# Reading a nanobody interface on an AIG2-like protein

The nanobody in this post covers a mixed surface on an AIG2-like family protein: a helix bearing arginine and phenylalanine, an acidic loop, and a cluster of aromatic side chains. Nothing here is measured in a lab, and every structure and effect on binding is a model's prediction.

Target sequence: MYYFGYCTWLHDVELRRFMPEAKVITTGRAPNHKLQFHAAAGRSDRGWCHLNDINEAWGTAALGIVVEHPPKHFEEDYDDFERCFLTVLGDDGKTYDCWTYRMSNPGQPMRPPNFYWQHIPDGMVEQQLPQDYIDSVRATYEAAAPCPRADRPNPSAIPGRGADTR

Starting nanobody: EVQLQESGGGLVQAGGSLRLSCAASGSSISDYLVGWYRQAPGKQREVVAVIFRRGSASYVDSVKGRFTISRDNAKNTVYLQMNSLKPEDTAVYYCNVFDPPPYELDEWGKGTLVTVSS

Folding the sequences together gives this model.
Amino acid sequence: MYYFGYCTWLHDVELRRFMPEAKVITTGRAPNHKLQFHAAAGRSDRGWCHLNDINEAWGTAALGIVVEHPPKHFEEDYDDFERCFLTVLGDDGKTYDCWTYRMSNPGQPMRPPNFYWQHIPDGMVEQQLPQDYIDSVRATYEAAAPCPRADRPNPSAIPGRGADTR
Amino acid sequence: EVQLQESGGGLVQAGGSLRLSCAASGSSISDYLVGWYRQAPGKQREVVAVIFRRGSASYVDSVKGRFTISRDNAKNTVYLQMNSLKPEDTAVYYCNVFDPPPYELDEWGKGTLVTVSS
Repeated sequence: MYYFGYCTWLHDVELRRFMPEAKVITTGRAPNHKLQFHAAAGRSDRGWCHLNDINEAWGTAALGIVVEHPPKHFEEDYDDFERCFLTVLGDDGKTYDCWTYRMSNPGQPMRPPNFYWQHIPDGMVEQQLPQDYIDSVRATYEAAAPCPRADRPNPSAIPGRGADTR
Repeated sequence: EVQLQESGGGLVQAGGSLRLSCAASGSSISDYLVGWYRQAPGKQREVVAVIFRRGSASYVDSVKGRFTISRDNAKNTVYLQMNSLKPEDTAVYYCNVFDPPPYELDEWGKGTLVTVSS
């Protein structure tokens, strides 16, 4: 079983924080799935990535990476997220049975905070995803409601860290 | 709030060993993902090892079999045992305490220098 990375884990530095030994096999697409941004149901404090598989997801595809050997304990640590299973068409011409995380109960469309969001276009550029896909994801992000606390101060004394790159 | 202090760095000959410690204060880190990262001169910071709250560990391939991450929740401390050190392991080593979603905590130590001479 492989993992499908479609959100912040497209950005290798963020992927490695969770999966130091991850092996990216290929980029690929998940037919009839769409990356969207939602607050959790009943909440308005921030948005998250969600992988939608109904309504407007029909006839589209989410793009991402196929990853080998993710740690199994992640699925037990996330209250607001659930595992889902999907078929990914690899850009290497192979089909992959994948799992991924998506929101258990997505609520209203809402942008994630800037530090979270920044990983998404940075990761898509790093993975060389098509510019028209990157533009469409940015449009989806911009159409969602603004995050109430989009910026947060980071008083960290971490050497070499830029304001929003960590 | 959590504050992190690394210790145990220094100069060591190739083939030698060091043990790094990351002591946490302010609150317990037993419920968080804790990692060791390193930054060599002129390079990007890279992950070395992570330990999950249930005690399973993951390592970058270049250190597998040589490095061991562990935690002692009673001392609120995480360790990196580094064996069979190579000059390529020369870097500033940082510990990081990270809360996977909802990303409420992302704290770093100040770093400890490890120099491995040939």

Residues are numbered sequentially along each chain, without an antibody numbering scheme. Each trial makes one substitution in the working design, the best nanobody so far, and is judged against it.

## Trial 1: S58R

Checked in silico, S58R looks like a downgrade. The CDR2 serine rests against target P20 and hydrogen bonds to target E21. Arginine might seem a natural partner for that glutamate, but the variant has no reliable pose, perhaps for lack of room.

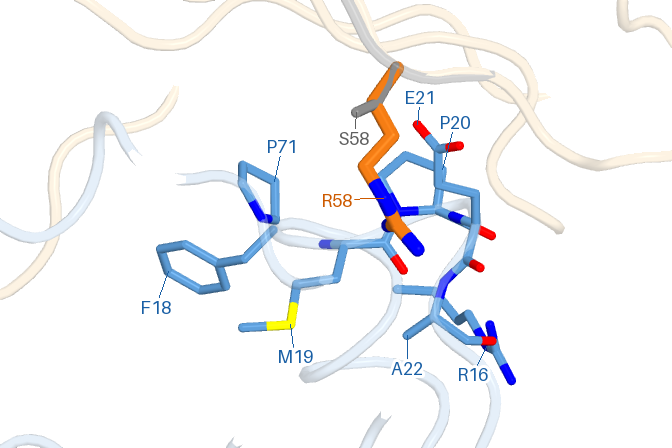
S58R overlaid on the earlier pose, with the old side chain gray, the new one orange, and target residues including P20 and E21 blue. The close-ups each come from a single predicted structure, whose polar contacts are dashed; only those that persist from model to model count as bonds in the text.

## Trial 2: D106K

Predicted engagement of the target wanes with D106K. The CDR3 aspartate forms a salt bridge with target R17, and the lysine variant cannot be placed with confidence. Reversing the charge probably turns attraction into repulsion.

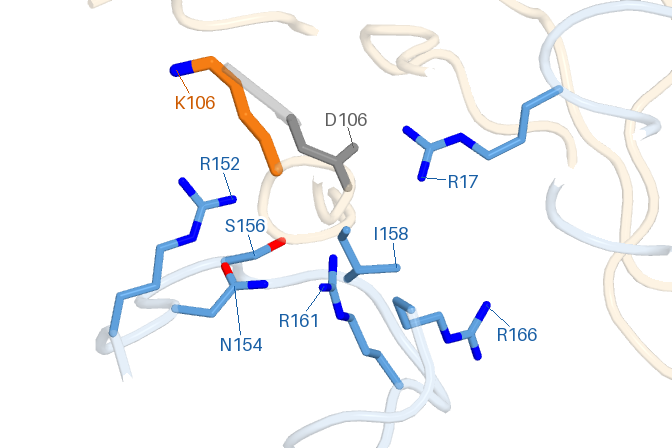
D106K overlaid on the earlier pose, near target R17, S156 and I158.

## Trial 3: F52Y

For F52Y, the computed strength of binding grows. The CDR2 phenylalanine lies against target H73. Tyrosine keeps that contact, adds target E76 and hydrogen bonds to the backbone of target F18, suggesting that its hydroxyl supplies a useful anchor.

The pose shifts, bringing binder S58 against target E21 and taking binder Y103 off target W48. F52Y joins the working design.

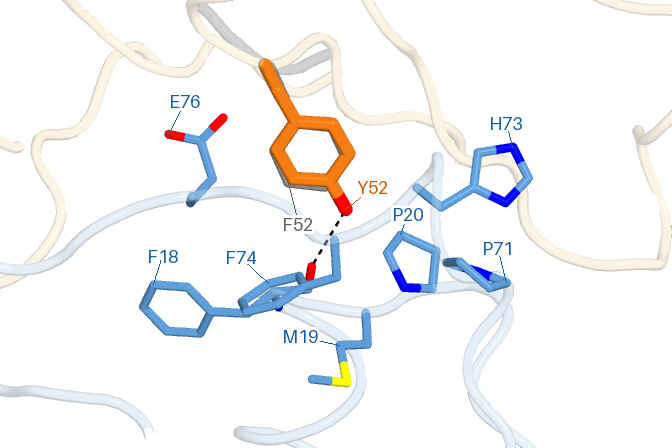
F52Y with target F18, H73 and E76.

## Trial 4: S58Y

All told, S58Y is predicted to bind far more weakly. Serine fits against target P20 and E21, while tyrosine yields no dependable pose. Two chemically different large residues have now cost ground here, which points to a size limit.

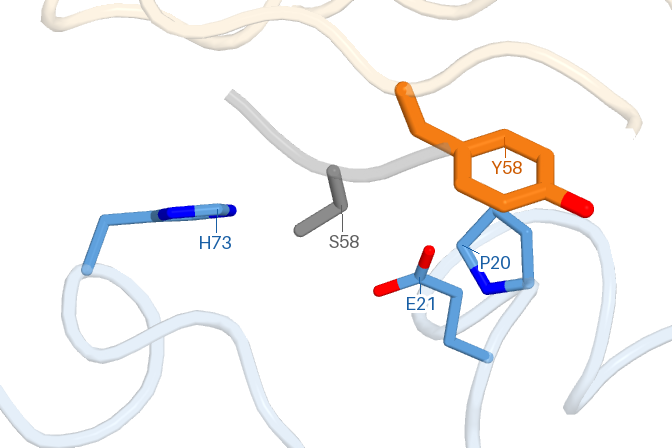
S58Y with target P20, E21 and H73.

## Trial 5: F98D

In silico, F98D looks like a major downgrade. The CDR3 phenylalanine covers target R17 and F18, and with aspartate the model finds no convincing arrangement. Although its charge complements the arginine, aspartate is probably too short to replace the ring's packing and costly to bury.

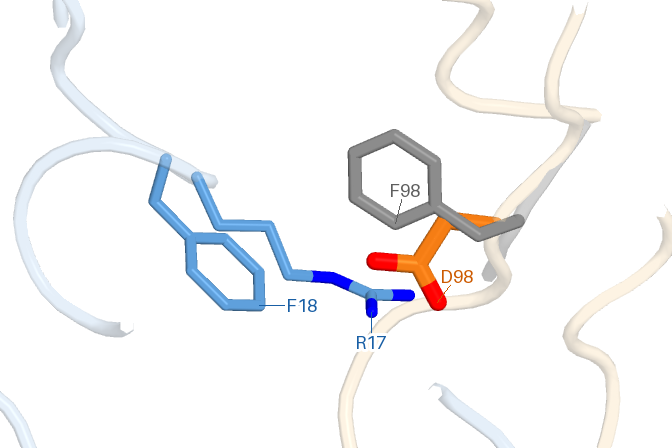
F98D overlaid on the earlier pose, beside target R17 and F18.

## Trial 6: Y52S

Modelled engagement falls sharply with Y52S. Tyrosine bonds to the target's F18 backbone and leans on its H73 and E76, whereas the serine variant has no trustworthy pose. A hydroxyl alone seems insufficient without a ring to position it and fill the space.

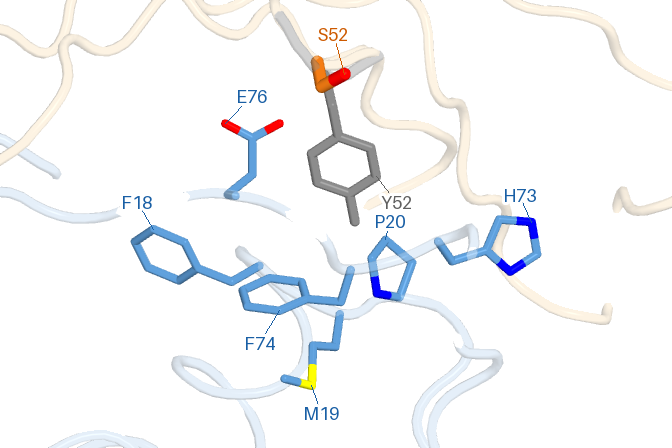
Y52S overlaid on the earlier pose, with target F18, H73 and E76.

## Trial 7: D106G

For D106G, predicted binding strength shrinks greatly. In the working design, the aspartate pairs with target R17, touches target P155 and hydrogen bonds to the backbone of target S156. Glycine leaves the pose uncertain. With both removal and reversal of the charge faring poorly, the acid itself appears important.

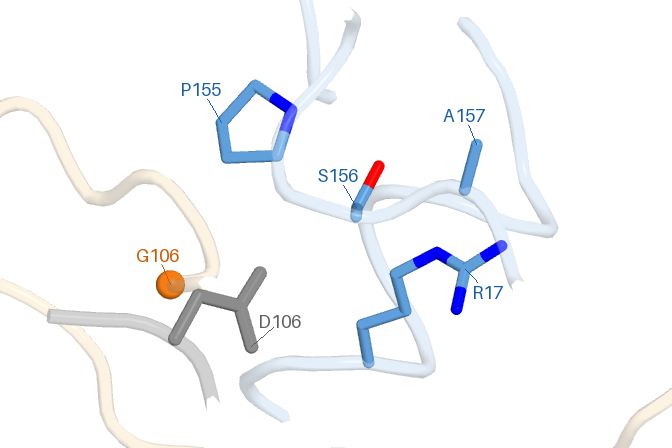
D106G with target R17, P155 and S156.

## Trial 8: V50M

Overall, V50M is expected to bind much more weakly. The CDR2 valine sits against target P20, and methionine gives no well-defined complex. Both are hydrophobic, so the likely problem is fitting a longer chain against a rigid proline.

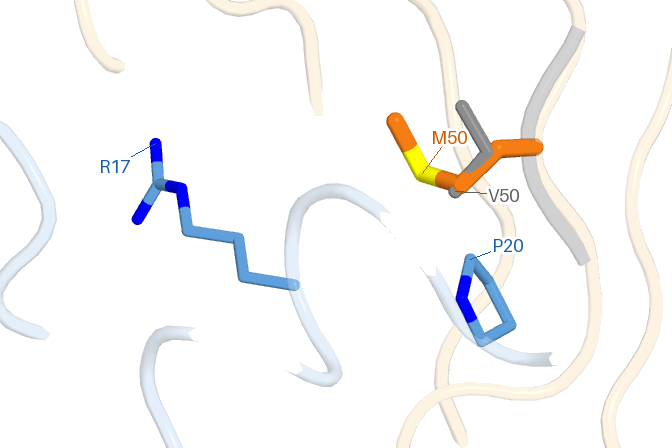
V50M overlaid on the earlier pose, near target R17 and P20.

## Trial 9: F98R

Checked computationally, F98R looks like an upgrade. Arginine preserves phenylalanine's packing against target R17 and F18 and adds a salt bridge to target E14, which may outweigh the like charge of R17 nearby.

Elsewhere, binder Y37 gains a hydrogen bond to target R17, and binder P102 meets target D80. F98R is carried forward.

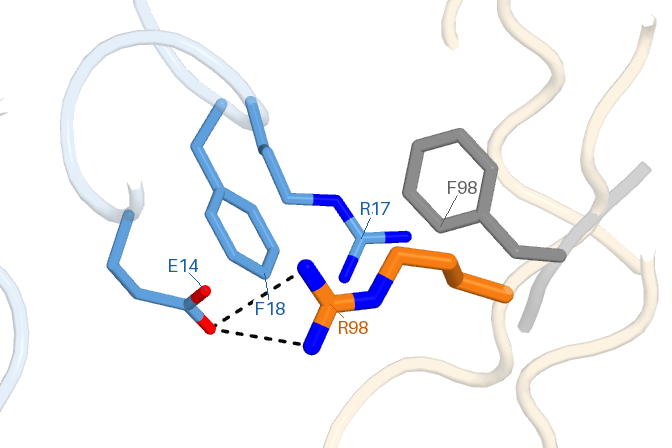
F98R with target E14, R17 and F18.

## Trial 10: E104Q

Computed engagement drops steeply with E104Q. The CDR3 glutamate forms a salt bridge with target R46 and rests on target F115. Glutamine has nearly the same shape yet produces no reliable pose, so the negative charge is probably what counts.

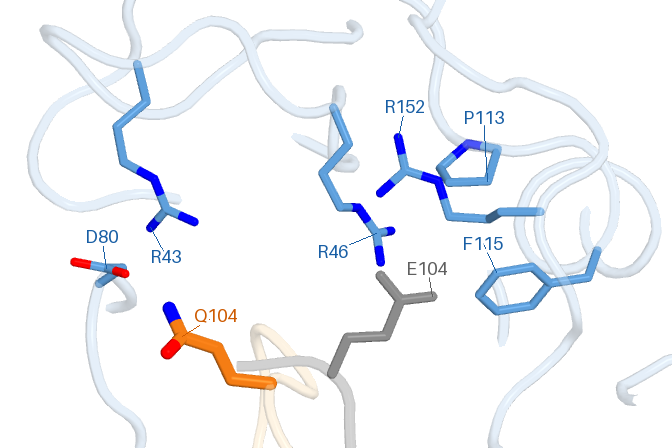
E104Q with target R43, R46 and F115.

## Trial 11: P102Y

For P102Y, modelled binding strength grows substantially. The CDR3 proline touches target W48, D79 and D80. Tyrosine lies against target Y78, D80 and F81, hydrogen bonds to the backbones of D79 and D80, and bonds through its own backbone to target W48. A polar-tipped ring seems well suited to this aromatic and acidic patch, and replacing proline also frees a backbone NH.

The pose shifts, so the gain may not all be local. Binder P100 moves from target Y78 to F18, and binder Y103 picks up target T8. Binder P101 leaves target W48, and binder R53 loses a salt bridge to target E76. P102Y enters the working design.

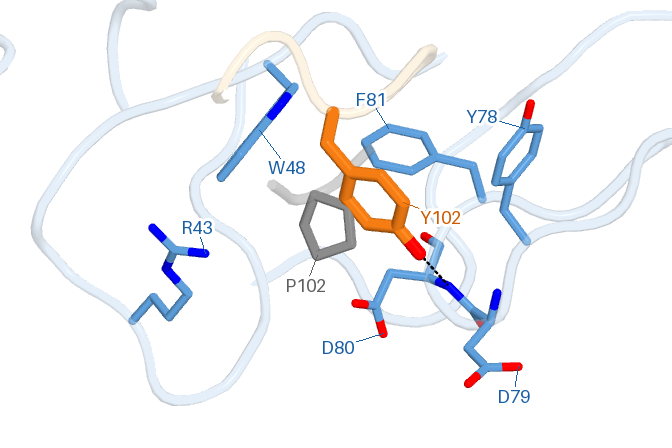
P102Y with target W48, Y78, D79, D80 and F81.

## Trial 12: R53L

All told, R53L is predicted to bind far more weakly. The CDR2 arginine hydrogen bonds to the backbone of target D77, and its own backbone bonds to target E76. Leucine only grazes E76, while binder Y52 and Y103 lose their packing on target E76 and T8, respectively. A hydrophobic side chain is plausibly a poor match for this acidic loop.

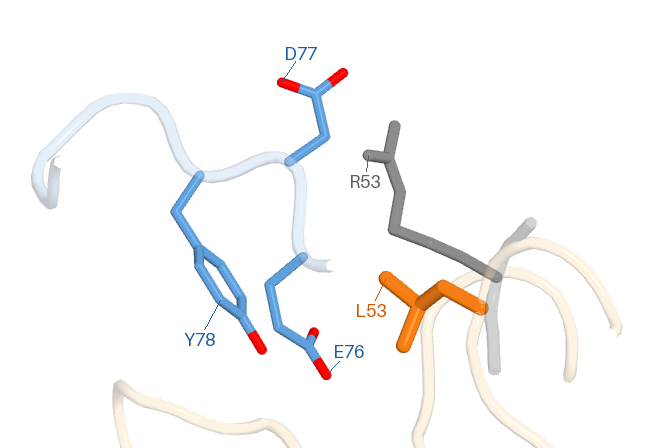
R53L with target E76, D77 and Y78.

## Trial 13: R54K

In silico, R54K looks like a wash. Lysine reproduces this CDR2 arginine's salt bridge to target D77 and its hydrogen bond to the backbone of target E75. Packing on E75 disappears, as does binder R53's bond to target E76, at no evident cost. The working design keeps arginine.

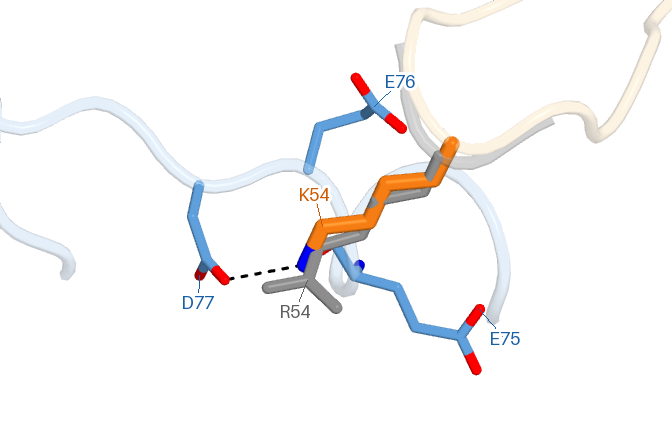
R54K with target E75, E76 and D77.

## Trial 14: Y103F

Predicted engagement weakens with Y103F. The CDR3 tyrosine hydrogen bonds to target T8, W9 and E14 and nestles against target T8, F115 and Y116. Phenylalanine contacts target W9, F18 and Y116 and retains a backbone bond to target R46. The hydroxyl's lost bonds are the likeliest cause of the decline.

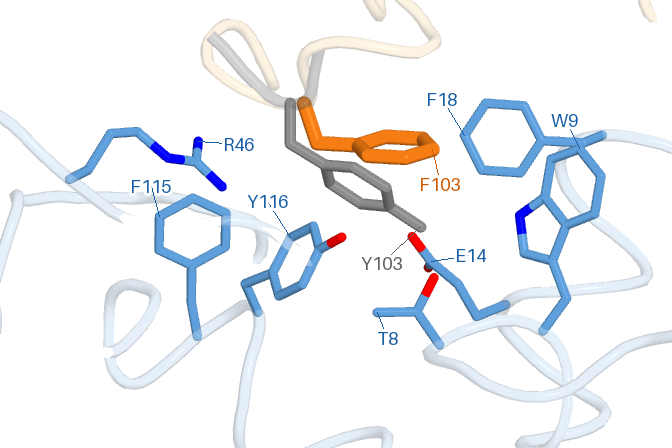
Y103F with target T8, W9, E14, F18 and Y116.

## Trial 15: R54I

For R54I, computed binding strength holds about level. Isoleucine gives up arginine's bonds to target E75 and D77 and merely brushes target K72 and E75. Binder R53 regains its salt bridge to target E76, which may compensate, or position 54 may simply contribute little. The substitution is not kept.

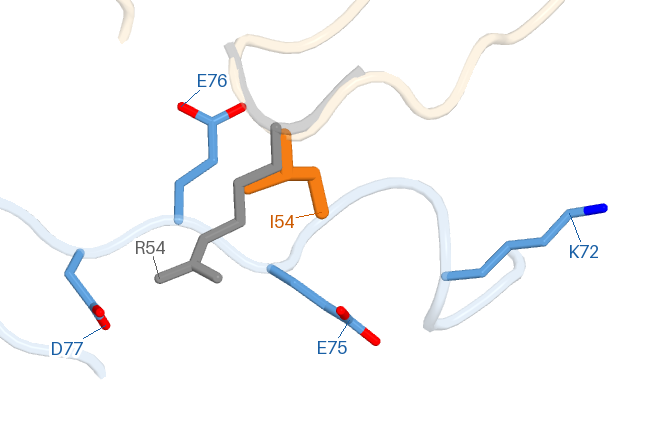
R54I with target K72, E75 and D77.

## Trial 16: P100W

On balance, P100W is expected to bind about as well. The CDR3 proline touches target F18, while tryptophan also reaches the target's W9, F74 and Y101, and binder Y102 gains a hydrogen bond to target D80.

However, binder Y52 loses target E76, and binder R53 loses its bonds to target E76 and D77. Gains in one loop may cancel losses in the other, and proline stays.

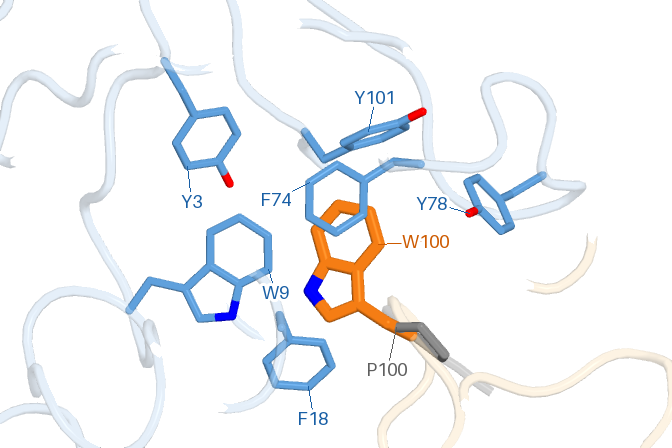
P100W with target W9, F18, F74 and Y101.

## Trial 17: R98Y

Checked in silico, R98Y comes out roughly even. Tyrosine still lies against target R17, but trades the salt bridge to target E14 for hydrogen bonds to the backbones of target R17 and F18. It also removes the like-charge pairing, while binder Y103 loses its bond to target T8. Positive charge therefore seems optional here, though the working design retains arginine.

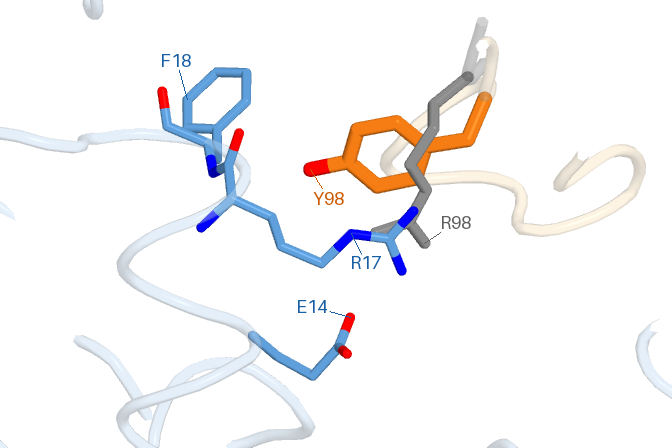
R98Y with target E14, R17 and F18.

## The final design

The best design carries F52Y, F98R and P102Y. It is predicted to bind far better than the starting nanobody, with a confidently modelled interface.

Final sequence: EVQLQESGGGLVQAGGSLRLSCAASGSSISDYLVGWYRQAPGKQREVVAVIYRRGSASYVDSVKGRFTISRDNAKNTVYLQMNSLKPEDTAVYYCNVRDPPYYELDEWGKGTLVTVSS

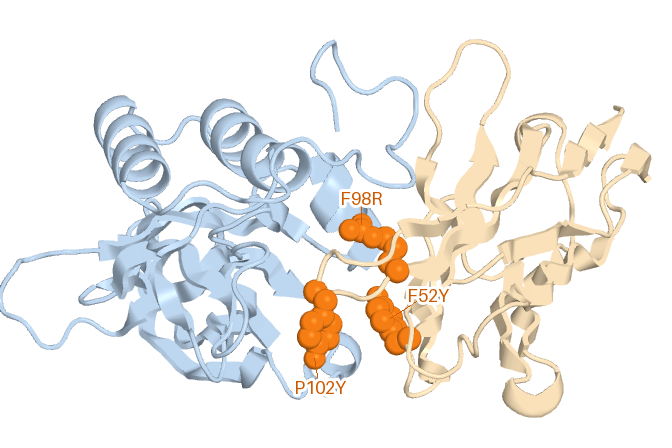
The final complex, with the target pale blue, the binder pale orange, and the side chains from F52Y, F98R and P102Y as orange spheres.

## What this target wants

The predictions favor side chains that pack and hydrogen bond at once. Tyrosine suits binder position 52 beside target F18 and H73, position 102 along target Y78 to F81, and position 103 near target T8, W9 and E14. Binder position 98 does best with a large, polar-tipped residue, arginine or tyrosine, lying against target R17.

They also favor acids at binder 104 and 106. In the final model, the first pairs with target R43 and R149 and the second with target R17. Arginine is preferred over leucine at binder 53, facing the acidic loop, while binder 54 and 100 tolerate the replacements tried.

The changes to avoid, by these predictions, are extra bulk at binder 50 and 58 around target P20, a short side chain at binder 52 or 98, loss of the hydroxyl at 103, and loss of the negative charge at 104 or 106.